Student: The target is the ribonuclease P protein component: MQRRFRLQRASEFQRVRRRGTSHAHPLMVVVVAPNAEVSFRIGVTASRAVGTAVNRNRARRRLRAALHPLLPALRPGVDLVITARRPLLEAPWAEVCAALRVLLHRAGCLMTDNGQSGTPDRD

The starting design is a 73-residue minibinder: DEEIEALIDEAFKLLKKIKDKKLKRRLNRGIYKIIISFDDAEGDPKNRKELLKEVKAAAIKLRDAIKEAVEAQ

Modelled complex:
Amino acid sequence: MQRRFRLQRASEFQRVRRRGTSHAHPLMVVVVAPNAEVSFRIGVTASRAVGTAVNRNRARRRLRAALHPLLPALRPGVDLVITARRPLLEAPWAEVCAALRVLLHRAGCLMTDNGQSGTPDRD
Amino acid sequence: DEEIEALIDEAFKLLKKIKDKKLKRRLNRGIYKIIISFDDAEGDPKNRKELLKEVKAAAIKLRDAIKEAVEAQ
Repeated sequence: MQRRFRLQRASEFQRVRRRGTSHAHPLMVVVVAPNAEVSFRIGVTASRAVGTAVNRNRARRRLRAALHPLLPALRPGVDLVITARRPLLEAPWAEVCAALRVLLHRAGCLMTDNGQSGTPDRD
Repeated sequence: DEEIEALIDEAFKLLKKIKDKKLKRRLNRGIYKIIISFDDAEGDPKNRKELLKEVKAAAIKLRDAIKEAVEAQ
């Protein structure tokens, strides 16, 4: 993912984690917060429960690969933090991709086919 | 802690059975709070043991609340 689309500072990760709207799934969590930018920004991370540095890196790579084809459909004005949970390490690829699509749709992060920004699924 | 992970997984399984969308979203946010508290506890070596005890208690309470909601519908 290109550098201009990354959340980079720990303080920005923490702001999104504490103040954003969360959407939890067995494989991952998506948290979304508005930003004042003209684009989206994404942080991809792995929970400590995933374990070793090797496994955490693998989980992050799986998430980034699943996210990559969805980037053109993401709407501007959002900061996203996407956190791999431990079950993601061994989950079938199709399940990882489906979970991410469902969560981004629920969070209102995907643009519609008619060119309008998606509305987040309300509580 | 494998017990907390199992409680979270059980909470997700129970949550699938909730039909009321508003309640489901509220309980989903409750699961997120357990997940983040667990991660924070594991990142605090000095207080890890006591914090994990609190996370476990909260996870049990949440799992039980979801179970009661399923049984009531």

What does the site look like?

Tutor: Every structure and binding effect here is predicted, and none is measured. The site runs across target strands carrying Ser22, Ala24, Val29 and Val31, with the positively charged Arg17, Arg48 and Arg85 nearby. On the binder's first helix, Glu5 and Asp9 form salt bridges with target Arg85, while Phe12 rests against target Ala24, His25 and Pro26. The binder's second helix supplies the remaining contacts.

Student: What does I36D do in the binder's second helix?

Tutor: Computed binding goes down sharply. Ile36 lies against target Arg17, whereas the Asp36 mutant cannot be placed reliably on the target. An acid beside an arginine sounds attractive, but arginine also has a stretch of nonpolar carbons, which may be what the isoleucine uses.

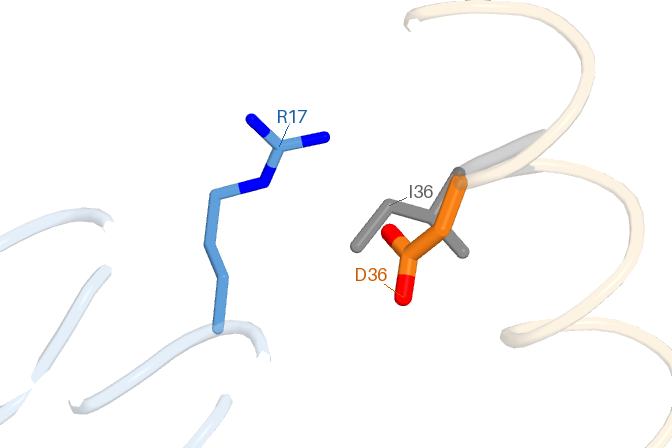
I36D beside target Arg17, with the mutant overlaid on the earlier pose, the old side chain gray, the new one orange and the target blue. These views use one predicted model apiece and draw its polar contacts as dashes; the discussion ignores those that don't recur across predictions.

Student: And D39P, further along that helix?

Tutor: It ranks far worse than the start. Asp39 holds target Arg48 through a salt bridge, packing and hydrogen bonds involving both backbones. Pro39 only grazes it, and new contacts elsewhere, including a bridge from binder Asp40 to that arginine, do not compensate. Proline lacks both the charge and a backbone NH, and may also distort the helix.

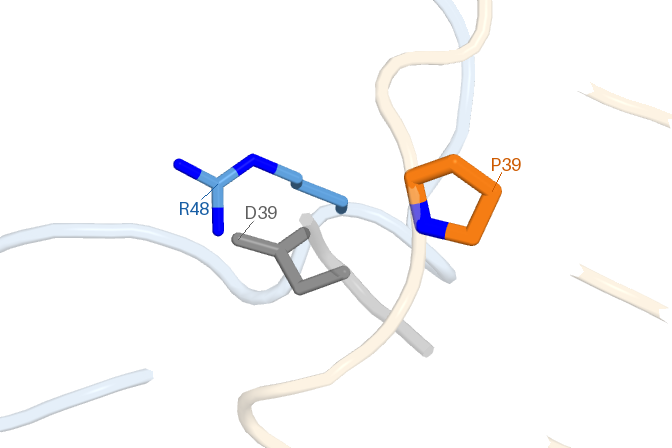
D39P and target Arg48, with the old binder overlaid on the new pose.

Student: What about E5D in the first helix?

Tutor: Computed binding drops steeply. Glu5 pairs with target Arg85; the shorter Asp5 keeps that salt bridge and adds one to target Arg86. These contacts do not explain the loss.

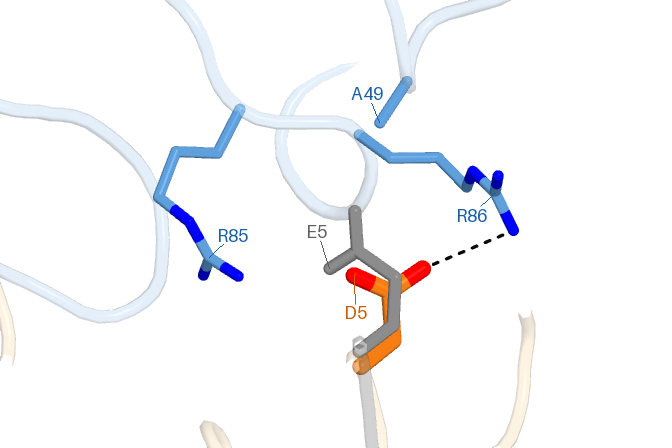
E5D with target Ala49, Arg85 and Arg86.

Student: How does D39W fare?

Tutor: Far worse in rank than the start. The aspartate's hold on target Arg48 gives way to an uncertain placement of the whole binder. A bulky, uncharged ring is probably a poor substitute for a compact acid here.

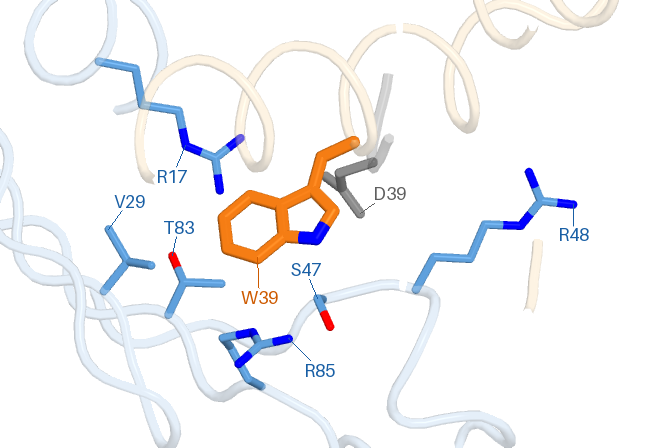
D39W among target Arg17, Val29, Ser47, Arg48, Thr83 and Arg85.

Student: And D39E?

Tutor: This mutant ranks worse. Glu39 still hydrogen-bonds to the backbone of target Arg48 and now engages target Ser47, but the salt bridge to Arg48 disappears. The charge is unchanged, so the extra carbon may put it in a less useful place.

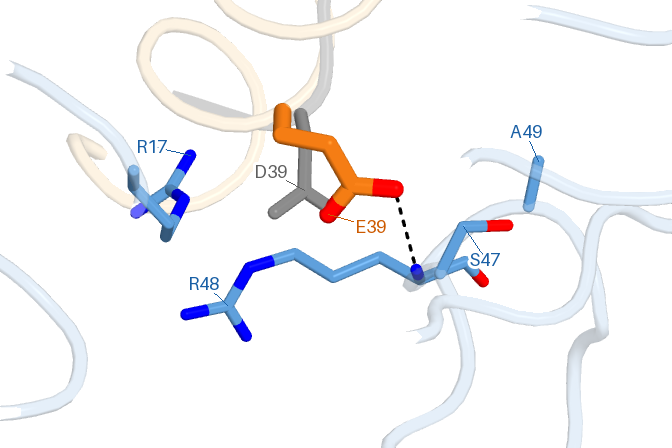
D39E with target Arg17, Ser47, Arg48 and Ala49.

Student: What happens next door with D40L?

Tutor: Computed binding goes down by a wide margin. Asp40 forms a salt bridge with target Arg17, which leucine cannot do, and the mutant has no dependable bound arrangement. That suggests the charge matters here.

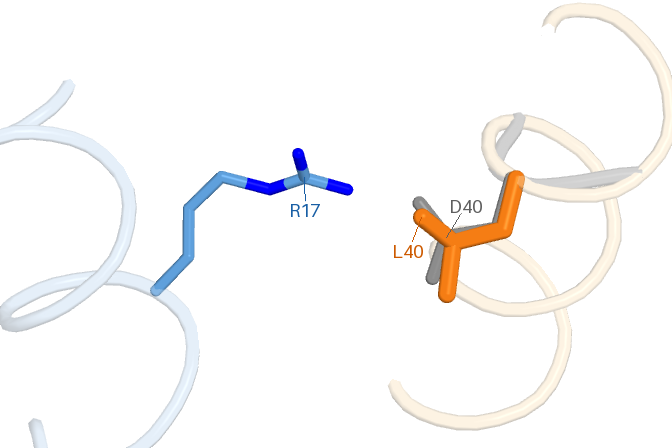
D40L near target Arg17, with the mutant overlaid on the earlier pose.

Student: What about K33R, also in the second helix?

Tutor: It ranks better and becomes the current lead, so Arg33 is carried forward. Both side chains are positive and neither keeps a steady contact with the target, which leaves the gain unexplained.

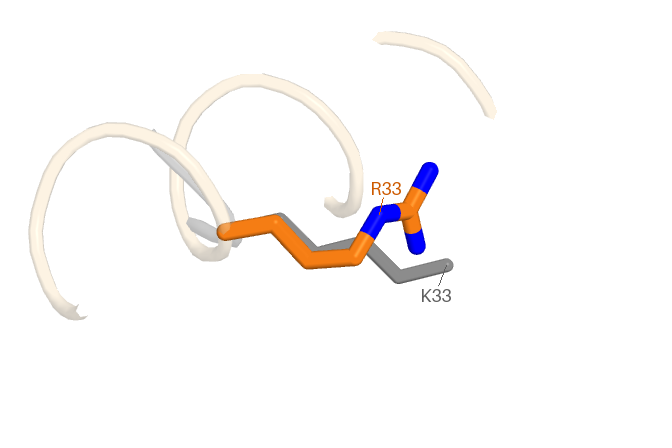
K33R, with no target residue near enough to draw.

Student: What does Y32I do on that background?

Tutor: Computed binding falls far below that of the current lead. Tyr32 lies across target Ser22, Val29 and Val31, while with Ile32 the binder's placement becomes uncertain. Isoleucine branches close to the backbone, a shape that may fit poorly against these strands.

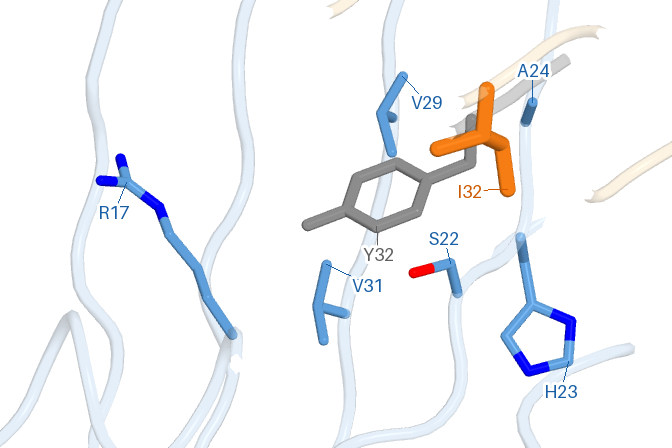
Y32I with target Arg17, Ser22, His23, Ala24, Val29 and Val31.

Student: And R29S, a turn earlier?

Tutor: The rank is about the same, and the current lead keeps Arg29. Both arginine and serine merely brush target Ser22, so the long side chain seems to add little. Binder Asp39 loses a salt bridge that it makes with target Arg17 in the current lead, at no clear cost.

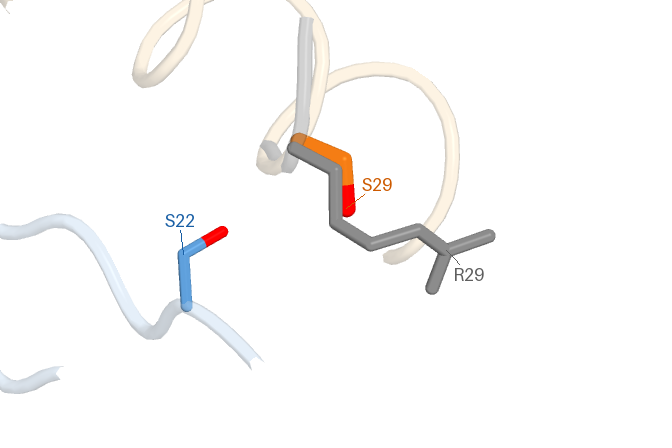
R29S beside target Ser22.

Student: How does E5D behave with Arg33 present?

Tutor: It ranks far worse here too. This time Glu5's salt bridge to target Arg85 is lost, and Asp5 hardly reaches target Arg85 or Arg86. Glutamate's length appears preferable in both backgrounds, though a broken bridge cannot account for both results.

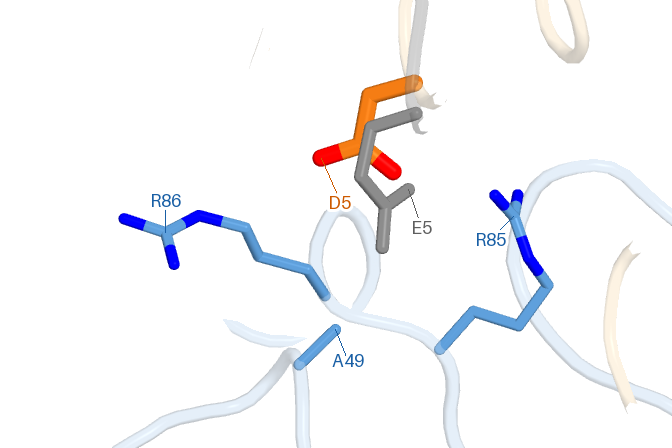
E5D with target Ala49, Arg85 and Arg86 in view.

Student: What about D39N?

Tutor: Computed binding goes down a long way. In the current lead, Asp39 bridges target Arg17 and Arg48 and sits against Ser47. Neutral Asn39 instead hydrogen-bonds to target Thr83 and, through its backbone, Arg17, and touches target Val29. Binder Ile36, Asp40 and Glu42 lose their contacts too, suggesting that the helix shifts without this charge.

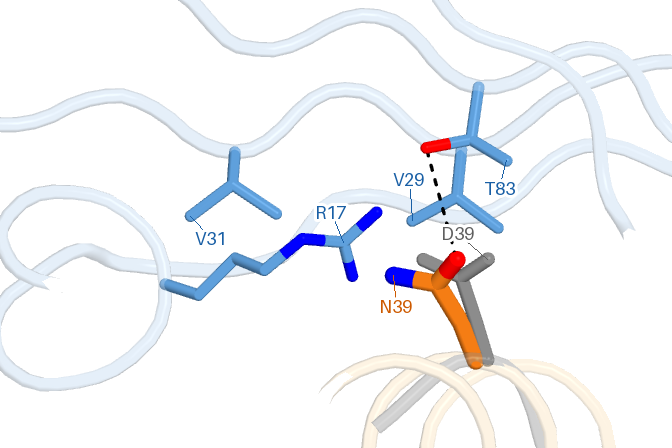
D39N with target Arg17, Val29, Val31 and Thr83, the old binder overlaid on the new pose.

Student: And D39E on the current lead?

Tutor: That ranks far worse. Glu39 retains the bridge to target Arg17 but gives up the contacts with target Ser47 and Arg48. Taken with the other mutations here, this implies that both aspartate's charge and its short reach matter.

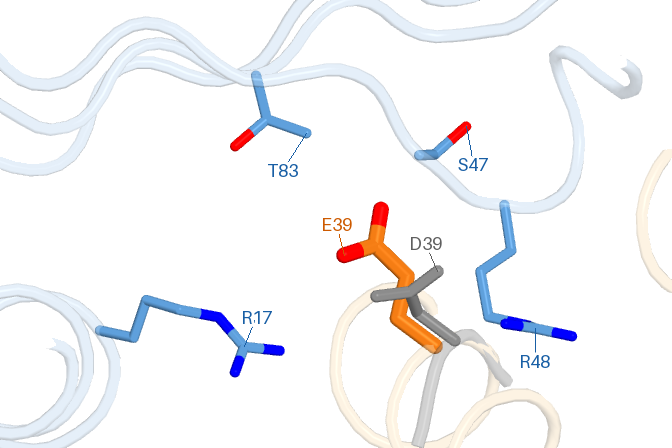
D39E with target Arg17, Ser47, Arg48 and Thr83.

Student: What does I8F do in the first helix?

Tutor: It sends computed binding sharply down. Ile8 and Phe8 each make only glancing contact with target Arg85, so the interface offers no explanation. The ring might disturb the binder's own packing.

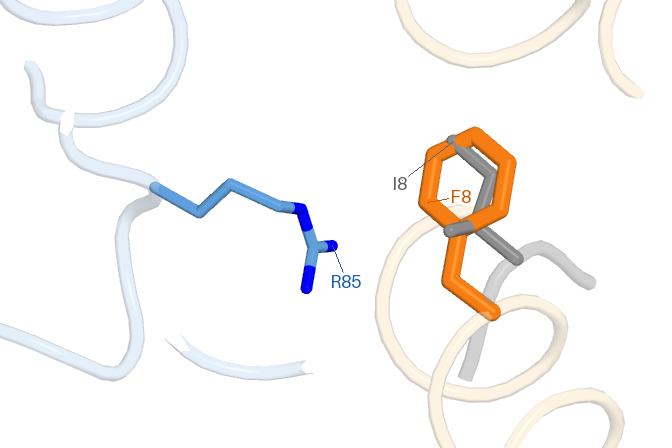
I8F beside target Arg85.

Student: What about E42L in the second helix?

Tutor: Computed binding goes up, making K33R+E42L the current lead. Glu42 leans on target Arg48 without forming a salt bridge. Leu42 keeps that contact and also covers target Ala49. A nonpolar side chain plausibly suits the arginine's carbon chain and the alanine's methyl group better.

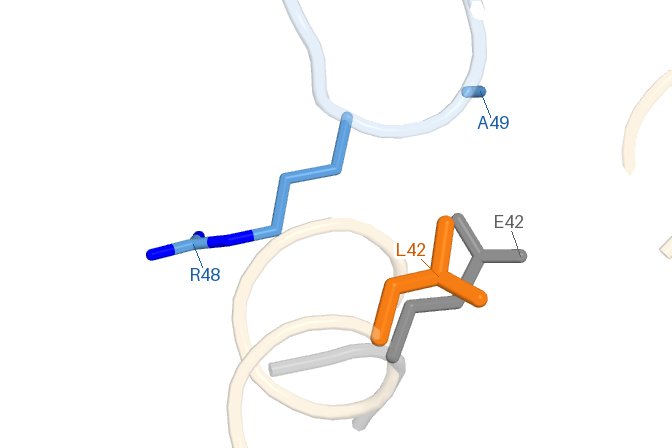
E42L with target Arg48 and Ala49.

Student: And N28D, earlier in that helix?

Tutor: The mutant ranks far worse. Like Asn28, Asp28 sits against target Ala24 and hydrogen-bonds to its backbone, and it adds contact with target His23. Binder Arg25 loses its contact with target Asp123. These modest changes explain little, but replacing a neutral hydrogen-bond donor with a charge next to the target backbone may be costly.

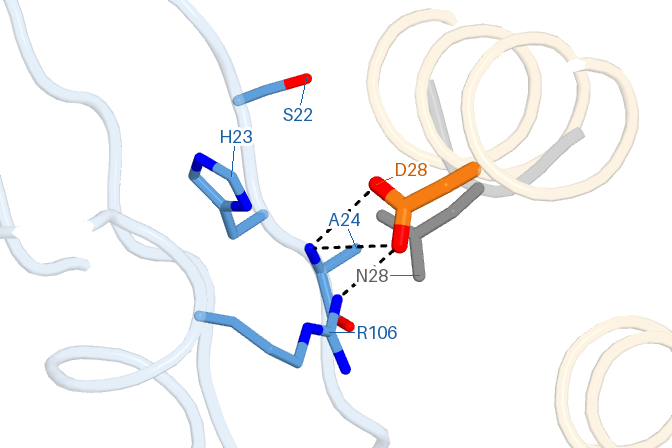
N28D with target Ser22, His23, Ala24 and Arg106.

Student: How does L42F compare?

Tutor: Computed binding goes down markedly. Phe42 meets target Arg48 and Ala49 just as leucine does. However, binder Tyr32 and Asp39 lose their polar links to target Arg17, and Asp39 trades its backbone hydrogen bond to target Arg48 for a hydrogen bond to target Ser47. The larger ring may nudge the helix out of position.

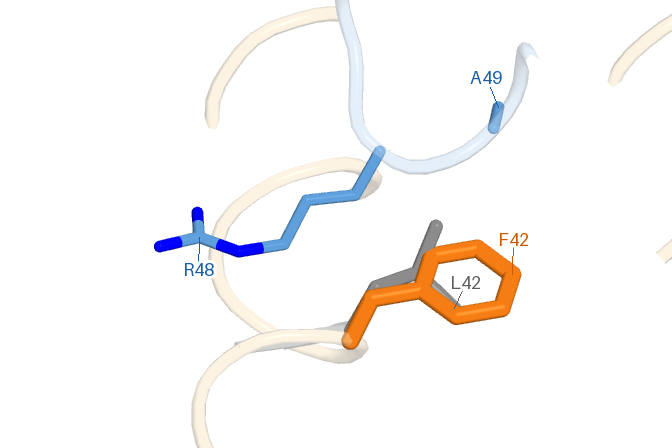
L42F with target Arg48 and Ala49.

Student: What about Y32G?

Tutor: It ranks better and is carried into the current lead. Tyr32 covers target Ser22, Val29 and Val31 and hydrogen-bonds to the backbone of target Arg17; Gly32 only skims target Ser22, Ala24 and Val29. Yet binder Arg29 now rests on target Thr21 and hydrogen-bonds through its backbone to target Ser22, while binder Ile31 meets target Ala24. Some contacts go, including binder Ile36 against target Arg17. Removing the side chain may let the helix settle closer to the strands, which isoleucine would not allow.

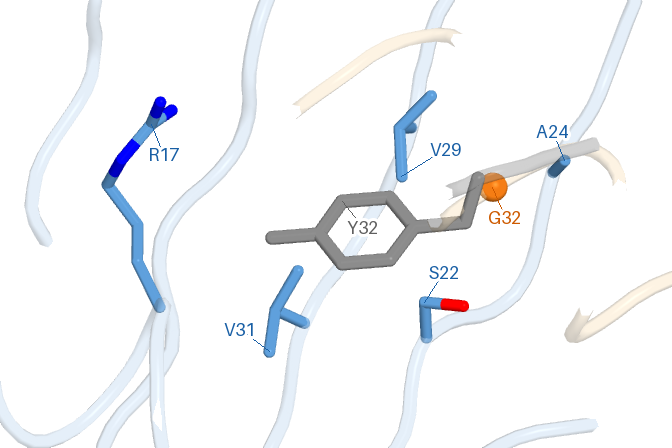
Y32G with target Arg17, Ser22, Ala24, Val29 and Val31.

Student: Which design ranks best overall?

Tutor: Y32G+K33R+E42L, which ranks far better than the start and has a confidently predicted interface. Its sequence is: DEEIEALIDEAFKLLKKIKDKKLKRRLNRGIGRIIISFDDALGDPKNRKELLKEVKAAAIKLRDAIKEAVEAQ

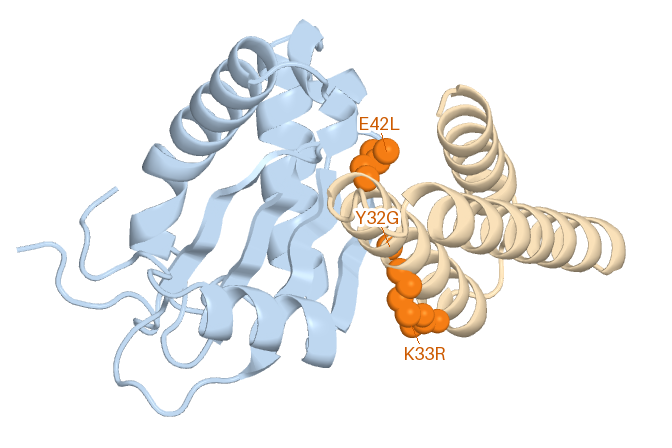
The final complex, with the target pale blue, the binder pale orange and the side chains that differ from the start as orange spheres.

Student: So what does this target want from a binder?

Tutor: The predictions favor precisely placed acids facing its arginines: binder Glu5 and Asp9 at target Arg85, binder Asp39 between target Arg17 and Arg48, and binder Asp40 at target Arg17. They also favor neutral binder Asn28 against target Ala24, a medium-sized nonpolar Leu42 against target Arg48 and Ala49, and, in the binder's second helix, glycine at 32, arginine at 33 and isoleucine over aspartate at 36. Binder Phe12, Ile31, Ile35 and Phe38 add nonpolar packing and Glu2 bridges to target Arg86, though no mutation tests these or Asp9.

On the binder, the predictions argue against shortening Glu5, replacing Asp39 even with a close relative, making position 40 nonpolar, putting an acid at 28 or 36, using isoleucine at 32, or enlarging 8 or 42 to phenylalanine.